# Mutating a minibinder against ADP-ribosylation/crystallin J1

The target is the bacterial protein ADP-ribosylation/crystallin J1: MIAPTRLYRPVGEAELALIEAAGWRAFPPRLAEQPIFYPVLNFEYAEQIARDWNSKHEDAGVGYVVEFDLTGDPTGRWPVQIAGGRTHQELWVPAEELDAFNELIDGKIRLSATYREGRMVGKAE

The starting design is a helical minibinder of 84 residues: NAALIIKIHQELNDGKKKIADKYDEKSDPKIVKKEMLNVIKSLKKKYKGVMPKAFDYMEKQVNKFFNNEELFKKFMTLIHAMFH

Predicted starting complex, target first:
């Protein structure tokens, strides 16, 4: 039995709203300005971005970490990219491949943590 | 073209890593801004027409973040975390 791959993504208010509008089953299409979608493999990496970037530098003053599972192993198609130490792992999903990525999502995208102005204000589970 | 976009992002990250290795949050934002814009503009010229809106957006983000000392320091902290 192959264990599902758990991934995370730091999102702001606008992207979270689009995820909710898609019934928590899909990430929104990329804008032309943003040709790569970056899911991350480590909660701590997503937390660092959501807490220290999204919640401090976006107008809404809030950042979120969402989590989701994929069927199978996505790293054959989208190799792991290391953006620092071992806790800074991400996939690079080109915008034109996002529909295929969304089809691999097993179940729903779930809100894992909420941060406001650099502090965690909510955690699921 | 997915393969070409991936290649461009690898080259962007190479440039970002060199900047992260050379500079930190105490560096002069004007110097780092110029080097970061040079990386982006060099790739924009090398890959003319491939993802022009993405390159334009990157230049806008660099200008936004390097015009404010607080934002510059947090940006440098972020890229150091990504590459260290």
């Amino acid at each position: 039995m192959i264990a599902p791959t758990r991934l995370y993504r730091p999102v702001g208010e606008a992207e979270l709203a689009l995820i909710e509008a898609a019934g928590w089953r899909a990430f929104p299409p990329r804008l032309a300005e943003q040709p790569i979608f970056y899911p991350v493999l480590n909660f701590e990496y997503a937390e660092q971005i959501a807490r220290d970037w999204n919640s401090k530098h976006e107008d809404a003053g809030v950042g979120y970490v969402v989590e989701f599972d994929l069927t199978g192993d996505p790293t054959g198609r989208w190799p792991v990219q290391i953006a620092g130490g071992r806790t800074h792992q991400e996939l690079w999903v080109p915008a034109e491949e996002l529909d295929a990525f969304n089809e691999l999502i097993d179940g729903k995208i779930r809100l894992s943590a909420t941060y406001r102005e650099g502090r965690m204000v909510g955690k699921a589970e | 073209n997915a393969a070409l976009i991936i290649k461009i992002h690898q080259e962007l990250n190479d440039g970002k890593k060199k900047i992260a290795d050379k500079y930190d949050e105490k560096s002069d934002p004007k110097i780092v801004k110029k080097e970061m814009l040079n990386v982006i503009k060099s790739l924009k010229k090398k890959y003319k027409g491939v993802m022009p809106k993405a390159f334009d957006y990157m230049e806008k983000q660099v200008n936004k973040f390097f015009n404010n000392e607080e934002l510059f320091k947090k940006f440098m902290t972020l890229i150091h975390a990504m590459f260290h």

All structures and binding effects described here are computed predictions, and none has been measured.

The site combines target loops with a helical patch. From the binder's first helix, I5, I6, H9, Q10 and N13 cover the loop surface formed by target I36, W92 and P94. The third helix meets target A32, E33 and P35, while binder F65 and the fourth helix rest against the patch around target W53 and H57. Each variant is made from, and compared with, the best design so far, called the working design.

1. A81R puts arginine in the binder's fourth helix, where alanine only grazes target G84. The variant's predicted grip on the target is looser than before, and A81 stays. No reliable bound arrangement emerges, so the new contacts are unknown. One possibility is that a long, charged side chain is hard to accommodate here.

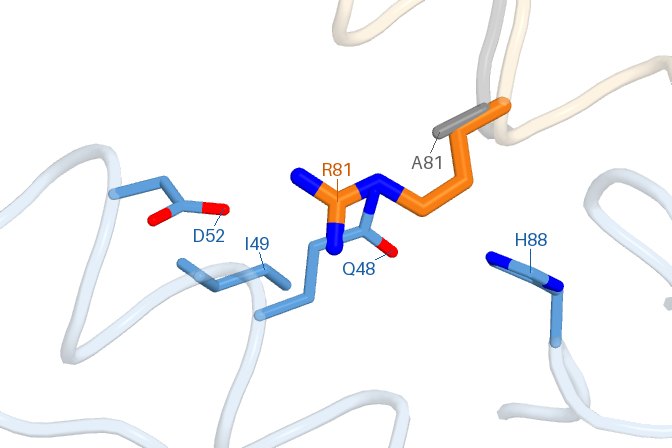
A81R is overlaid on the earlier pose, with the old side chain gray, the new one orange, and target Q48, I49, D52 and H88 blue. Throughout, dashed lines are the polar contacts of just the one model drawn; only those that persist from model to model count as bonds in the text.

2. I6N replaces a first-helix isoleucine that lies against target W92 and P94. Should the binder carry I6N, its affinity is expected to fall, so the mutation is dropped. The variant cannot be placed on the target with confidence. A polar amide is probably a poor substitute for hydrocarbon against these rings.

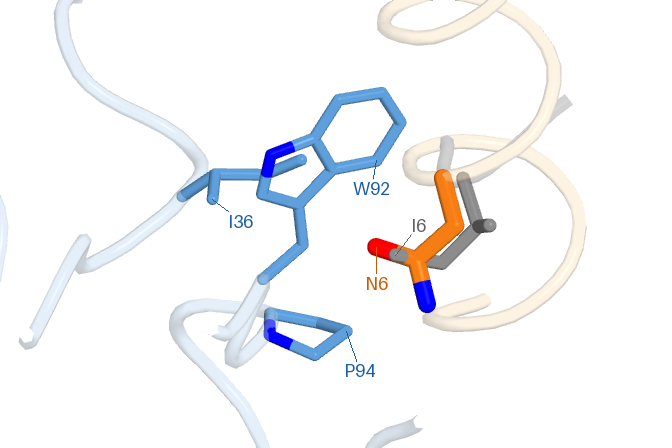
I6N is overlaid on the earlier pose beside target I36, W92 and P94.

3. N67D adds a negative charge at a third-helix position with no lasting target contact. The mutation renders the modelled binder stickier toward the target and joins the working design. D67 makes no lasting contact either, although binder Y57 now leans on target Q34. The effect may be indirect, as the contacts do not clearly explain it.

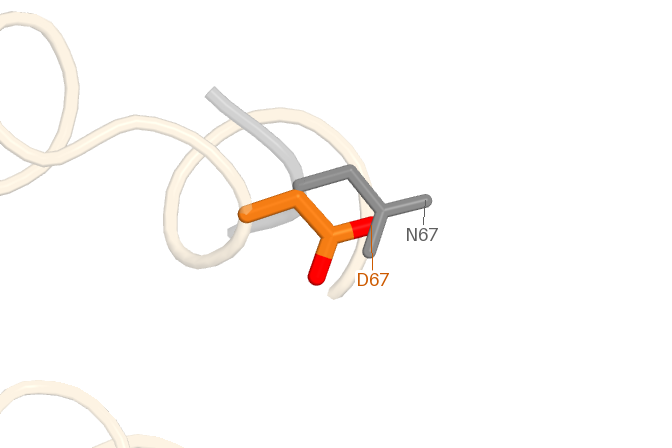
N67D is shown with no target residue close enough to draw.

4. K53E reverses the charge of a third-helix lysine resting on target A32 and E33. The variant's computed grip is far looser, and K53 is retained. Its bound position is too uncertain to assign contacts, but repulsion between the new glutamate and target E33 is a plausible cause.

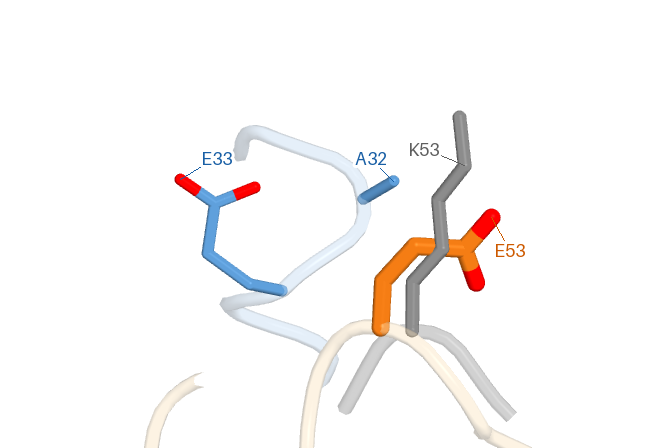
K53E is shown beside target A32 and E33.

5. H9W enlarges a first-helix histidine that sits against target I36 and W92 and hydrogen-bonds to target Y38. With H9W in the binder, predicted affinity falls sharply, so H9 stays. No dependable model of the complex results. Tryptophan may be too large for this space and unable to reproduce the histidine's hydrogen bond.

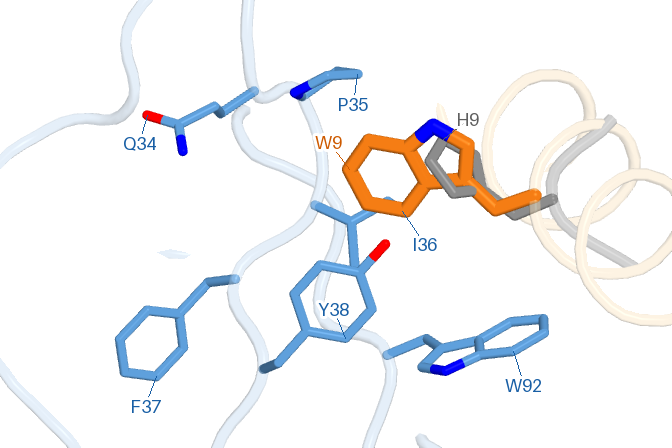
H9W is overlaid on the earlier pose among target residues including I36, Y38 and W92.

6. H80F exchanges a fourth-helix histidine, which touches target A83, for phenylalanine. The mutation is predicted to make the binder stickier and is carried forward with N67D. F80 covers both target A83 and G84. Elsewhere, backbone hydrogen bonds link binder T77 to target Q48 and binder H84 to target R30, while binder A54 leaves target E33. A larger, nonpolar ring probably lies better against the small residues of this loop.

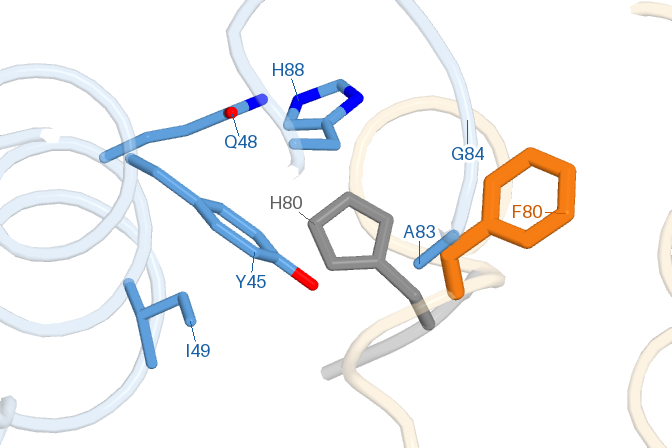
H80F is shown with nearby target residues including Y45, A83, G84 and H88.

7. K53N substitutes a neutral amide for the binder lysine lying against target A32 and E33. The variant's predicted grip is about as tight as before, and the working design keeps K53. N53 touches only target A32, and binder Y57 loses contact with target Q34. Set beside K53E, this suggests that avoiding a negative charge matters more here than supplying a positive one.

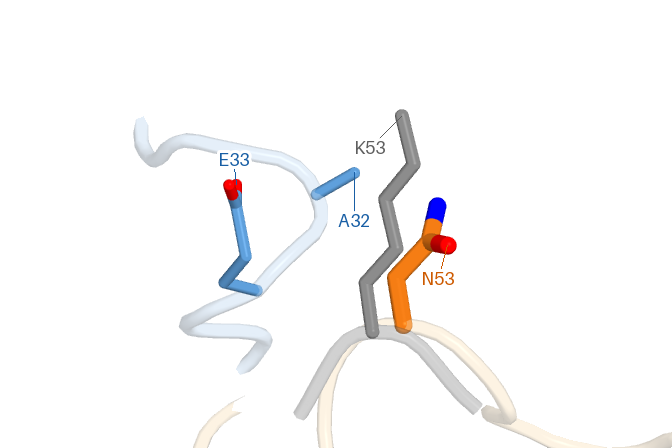
K53N is shown beside target A32 and E33.

8. Y57Q removes a third-helix aromatic ring that rests on target E33 and Q34. Should the binder carry Y57Q, its affinity is expected to hold roughly steady, and the mutation is not adopted. Q57 still touches target E33, as binder A54 now does, but binder H84 loses a backbone hydrogen bond to target Q34. The ring appears to be dispensable along this polar stretch.

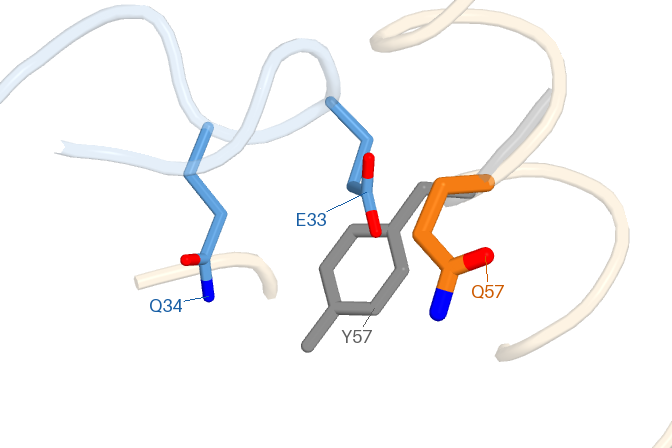
Y57Q is shown beside target E33 and Q34.

9. A54P places proline in the third helix, where alanine touches target P35. The mutation leaves the modelled binder about as sticky as before, so A54 remains. P54 reaches target E33 as well as P35. Proline often disrupts helices, but it may be tolerated here because the position lies near the helix's start, where a backbone NH is less needed.

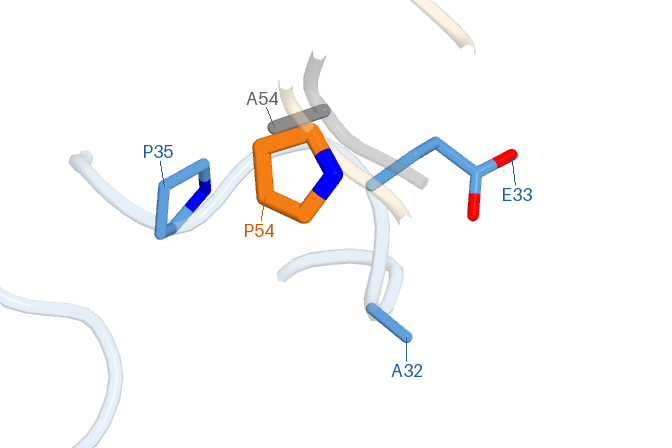
A54P is shown beside target A32, E33 and P35.

10. L78Y changes a fourth-helix leucine nestled among target Q48, I49, D52 and W53. The variant's computed grip is essentially unchanged, and L78 stays. Y78 lies against target D52 and hydrogen-bonds to it and to the backbone of target Q48. Binder A2, Y57 and K64 also gain contacts, while binder T77 loses its backbone hydrogen bond. The gains may simply offset the lost packing on target I49 and W53.

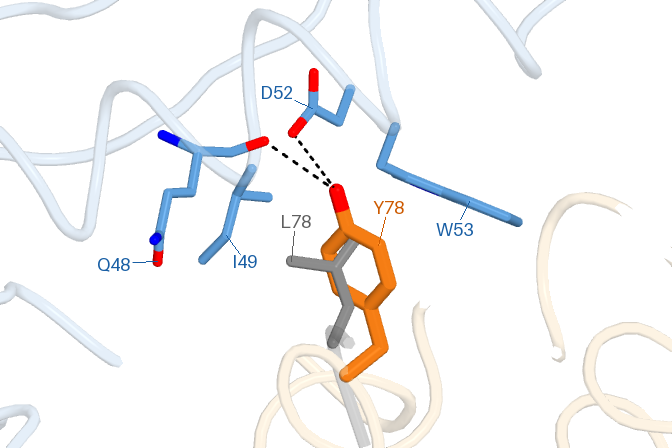
L78Y is shown among target Q48, I49, D52 and W53.

11. I6N is now made in a working design carrying N67D and H80F, where the isoleucine still rests on target W92 and P94. With asparagine there, predicted affinity drops steeply, and I6 is kept. N6 merely brushes target I36, W92 and P94. Binder H9 gains packing on target Y38, but binder Y57 and H84 lose contacts with target Q34. The loss of close nonpolar packing is the likely cause.

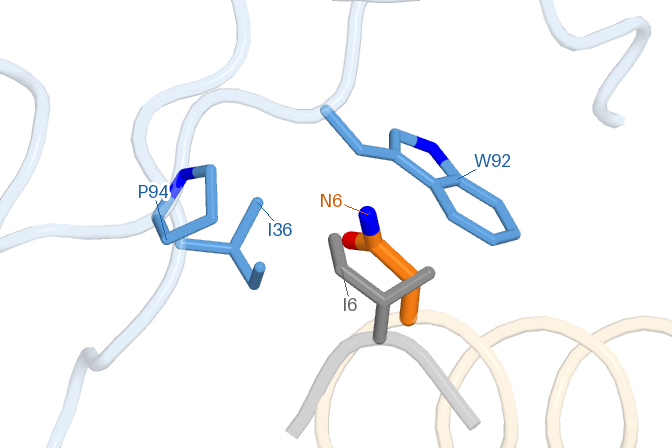
I6N is shown beside target I36, W92 and P94.

12. L78I moves the branch point of the binder side chain that contacts target Q48, I49, D52 and W53. The mutation renders the binder no more or less sticky in the prediction and is set aside. I78 retains target Q48 and W53, while binder K74 settles on W53 and moves away from the like charge of target K56. Together with L78Y, this suggests that the position accepts several shapes.

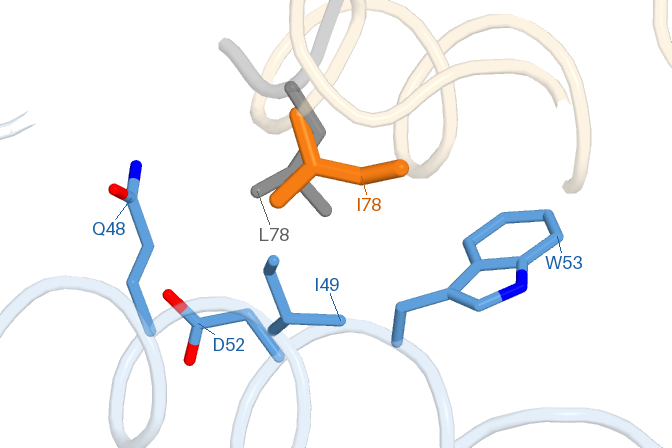
L78I is shown among target Q48, I49, D52 and W53.

13. I6W puts a large aromatic group in place of the binder isoleucine on target W92 and P94. The variant's predicted grip is looser, so I6 stays. W6 keeps both partners, reaches target Q81 and hydrogen-bonds to the backbone of target W92, while binder A2 gains a backbone hydrogen bond to target E96. These added contacts do not explain the decline. The bulky ring may fit less comfortably than a compact aliphatic side chain.

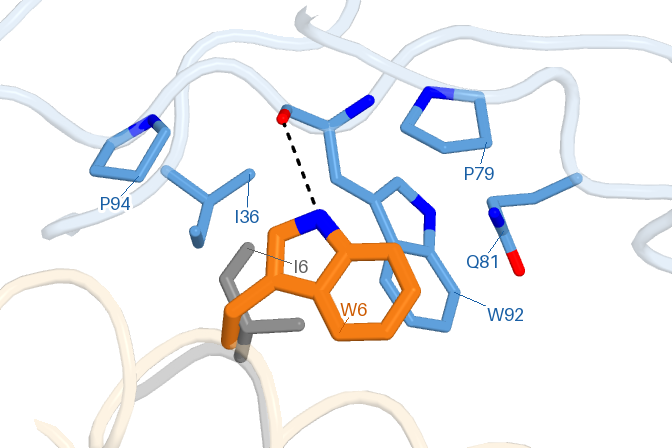
I6W is shown with target I36, P79, Q81, W92 and P94.

14. A81M lengthens a fourth-helix alanine that, in the current working design, touches target I49. Should the binder carry A81M, its computed affinity holds about steady, and A81 is retained. M81 contacts target I49 and W53, while binder T77 loses its backbone hydrogen bond to target Q48. There seems to be room for a flexible nonpolar chain, so the trouble with arginine may have been its charged tip, although that variant had a different parent.

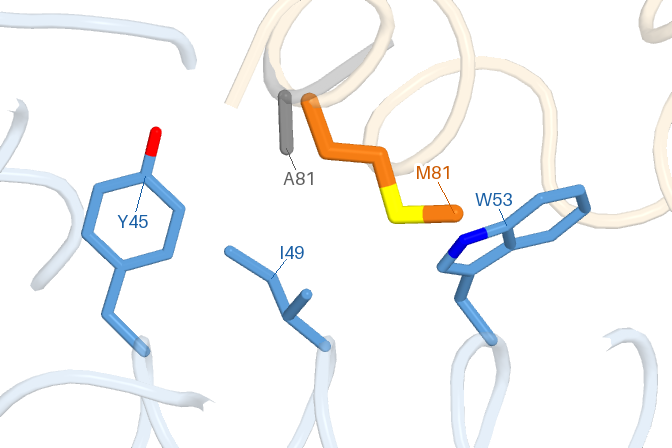
A81M is shown beside target Y45, I49 and W53.

15. F80T replaces the binder ring covering target A83 and G84 with a small polar side chain. The mutation makes the modelled binder less sticky, and F80 stays. T80 keeps target A83 and hydrogen-bonds to target Y45, but no longer covers G84. Binder H84 loses its backbone hydrogen bond to target R30, though binder A2, E70 and L71 gain contacts. As with H80F, broad nonpolar coverage appears more useful here than a polar group.

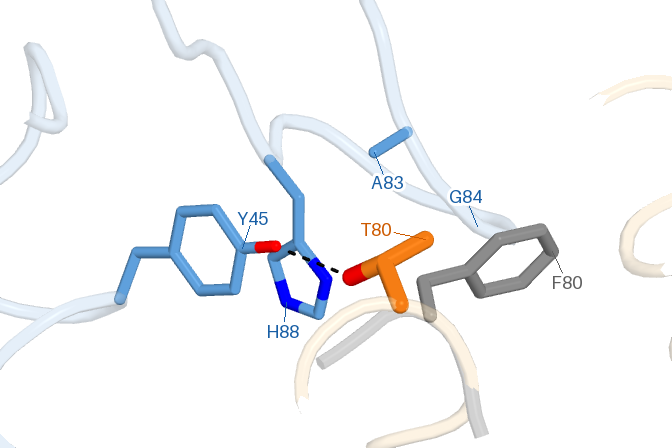
F80T is shown with target Y45, A83, G84 and H88.

16. K17Q removes a positive charge from a first-helix position with no persistent target contact. The variant's predicted grip is tighter, and K17Q joins N67D and H80F in the working design. Q17 only skims target G84. Elsewhere, binder Y57 and N68 hydrogen-bond to target Q34 and H57, respectively, and binder K64 meets target W53. Binder K74 moves away from target K56, while binder T77 and L78 lose contacts with target Q48. The benefit may come from a shift in how the binder sits, since the glutamine itself touches so little.

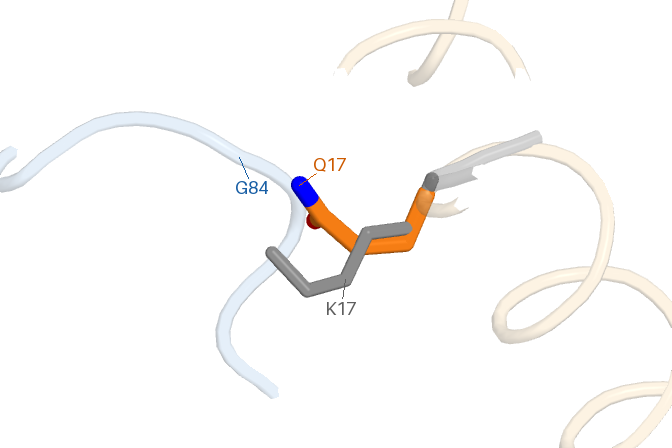
K17Q is shown near target G84.

17. M82P introduces proline just after the binder's fourth helix, where methionine now rests on target W53. With M82P in the binder, affinity is expected to fall greatly, so M82 is kept. P82 still touches target W53, but binder K64, N68 and E70 lose their respective links to target W53, H57 and K56. Binder K74 again approaches the like charge of K56, while binder L78 and H84 gain some packing. Proline's constrained backbone may distort the end of the helix and unsettle the wider interface.

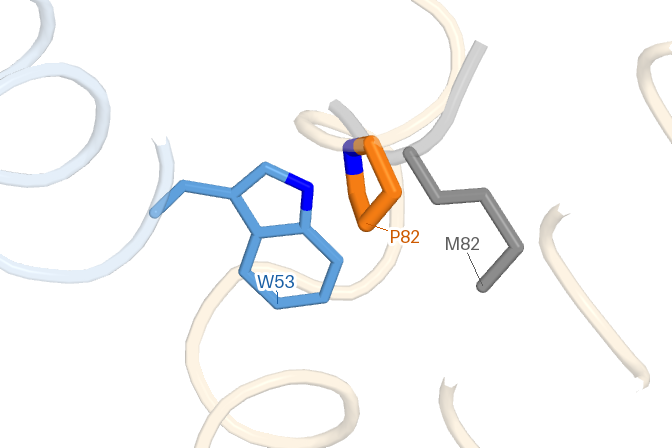
M82P is shown beside target W53.

18. Q10K adds a positive charge in the first helix, where glutamine lies along target W92. The mutation leaves predicted stickiness about the same and is not adopted. K10 also lies along W92, suggesting that the methylene groups common to both side chains supply the contact.

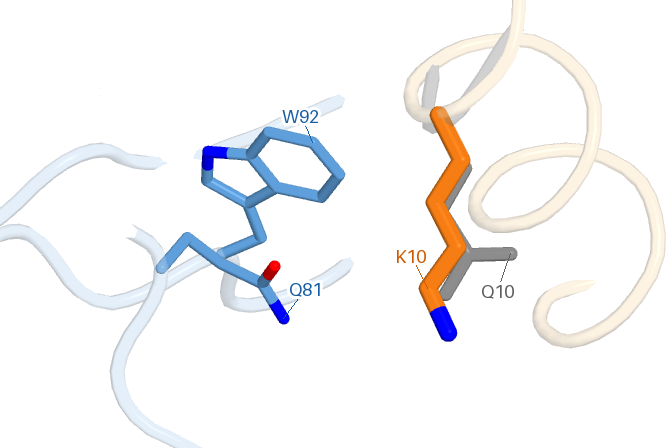
Q10K is shown beside target Q81 and W92.

The best design overall carries K17Q, N67D and H80F. It is predicted to bind far better than the starting design, and its interface is modelled with confidence.

Its sequence is: NAALIIKIHQELNDGKQKIADKYDEKSDPKIVKKEMLNVIKSLKKKYKGVMPKAFDYMEKQVNKFFDNEELFKKFMTLIFAMFH

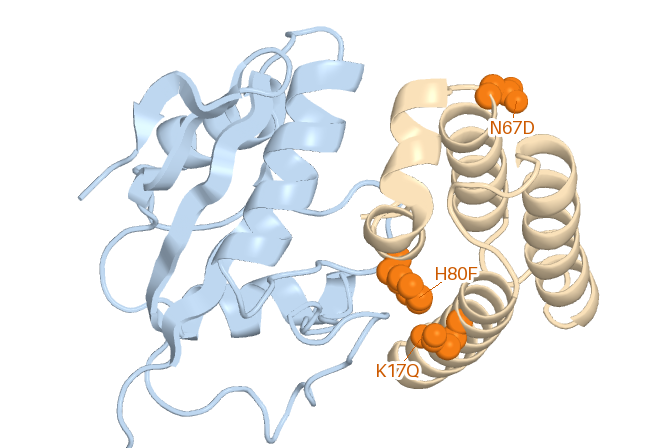
The final complex is shown with the target pale blue, the binder pale orange, and the side chains changed by K17Q, N67D and H80F as orange spheres.

Against target I36, Y38, W92 and P94, the predictions favor a compact hydrophobic side chain at binder position 6 and a modest, hydrogen-bonding ring at position 9, as I6 and H9 provide. Over target A83 and G84, they favor a nonpolar aromatic ring at binder position 80. Binder F65, L71, L78 and M82 give target W53 a hydrophobic partner surface, although F65 and L71 are untested. Away from close contact, glutamine is preferred to lysine at binder position 17 and aspartate to asparagine at 67, probably for indirect reasons.

Binder positions 10, 54, 57 and 78 tolerate the substitutions tried without clear predicted gain. The binder changes that the predictions disfavor are asparagine or tryptophan at 6, tryptophan at 9, a negative charge at 53 beside target E33, a small polar side chain at 80, arginine at 81 and proline at 82.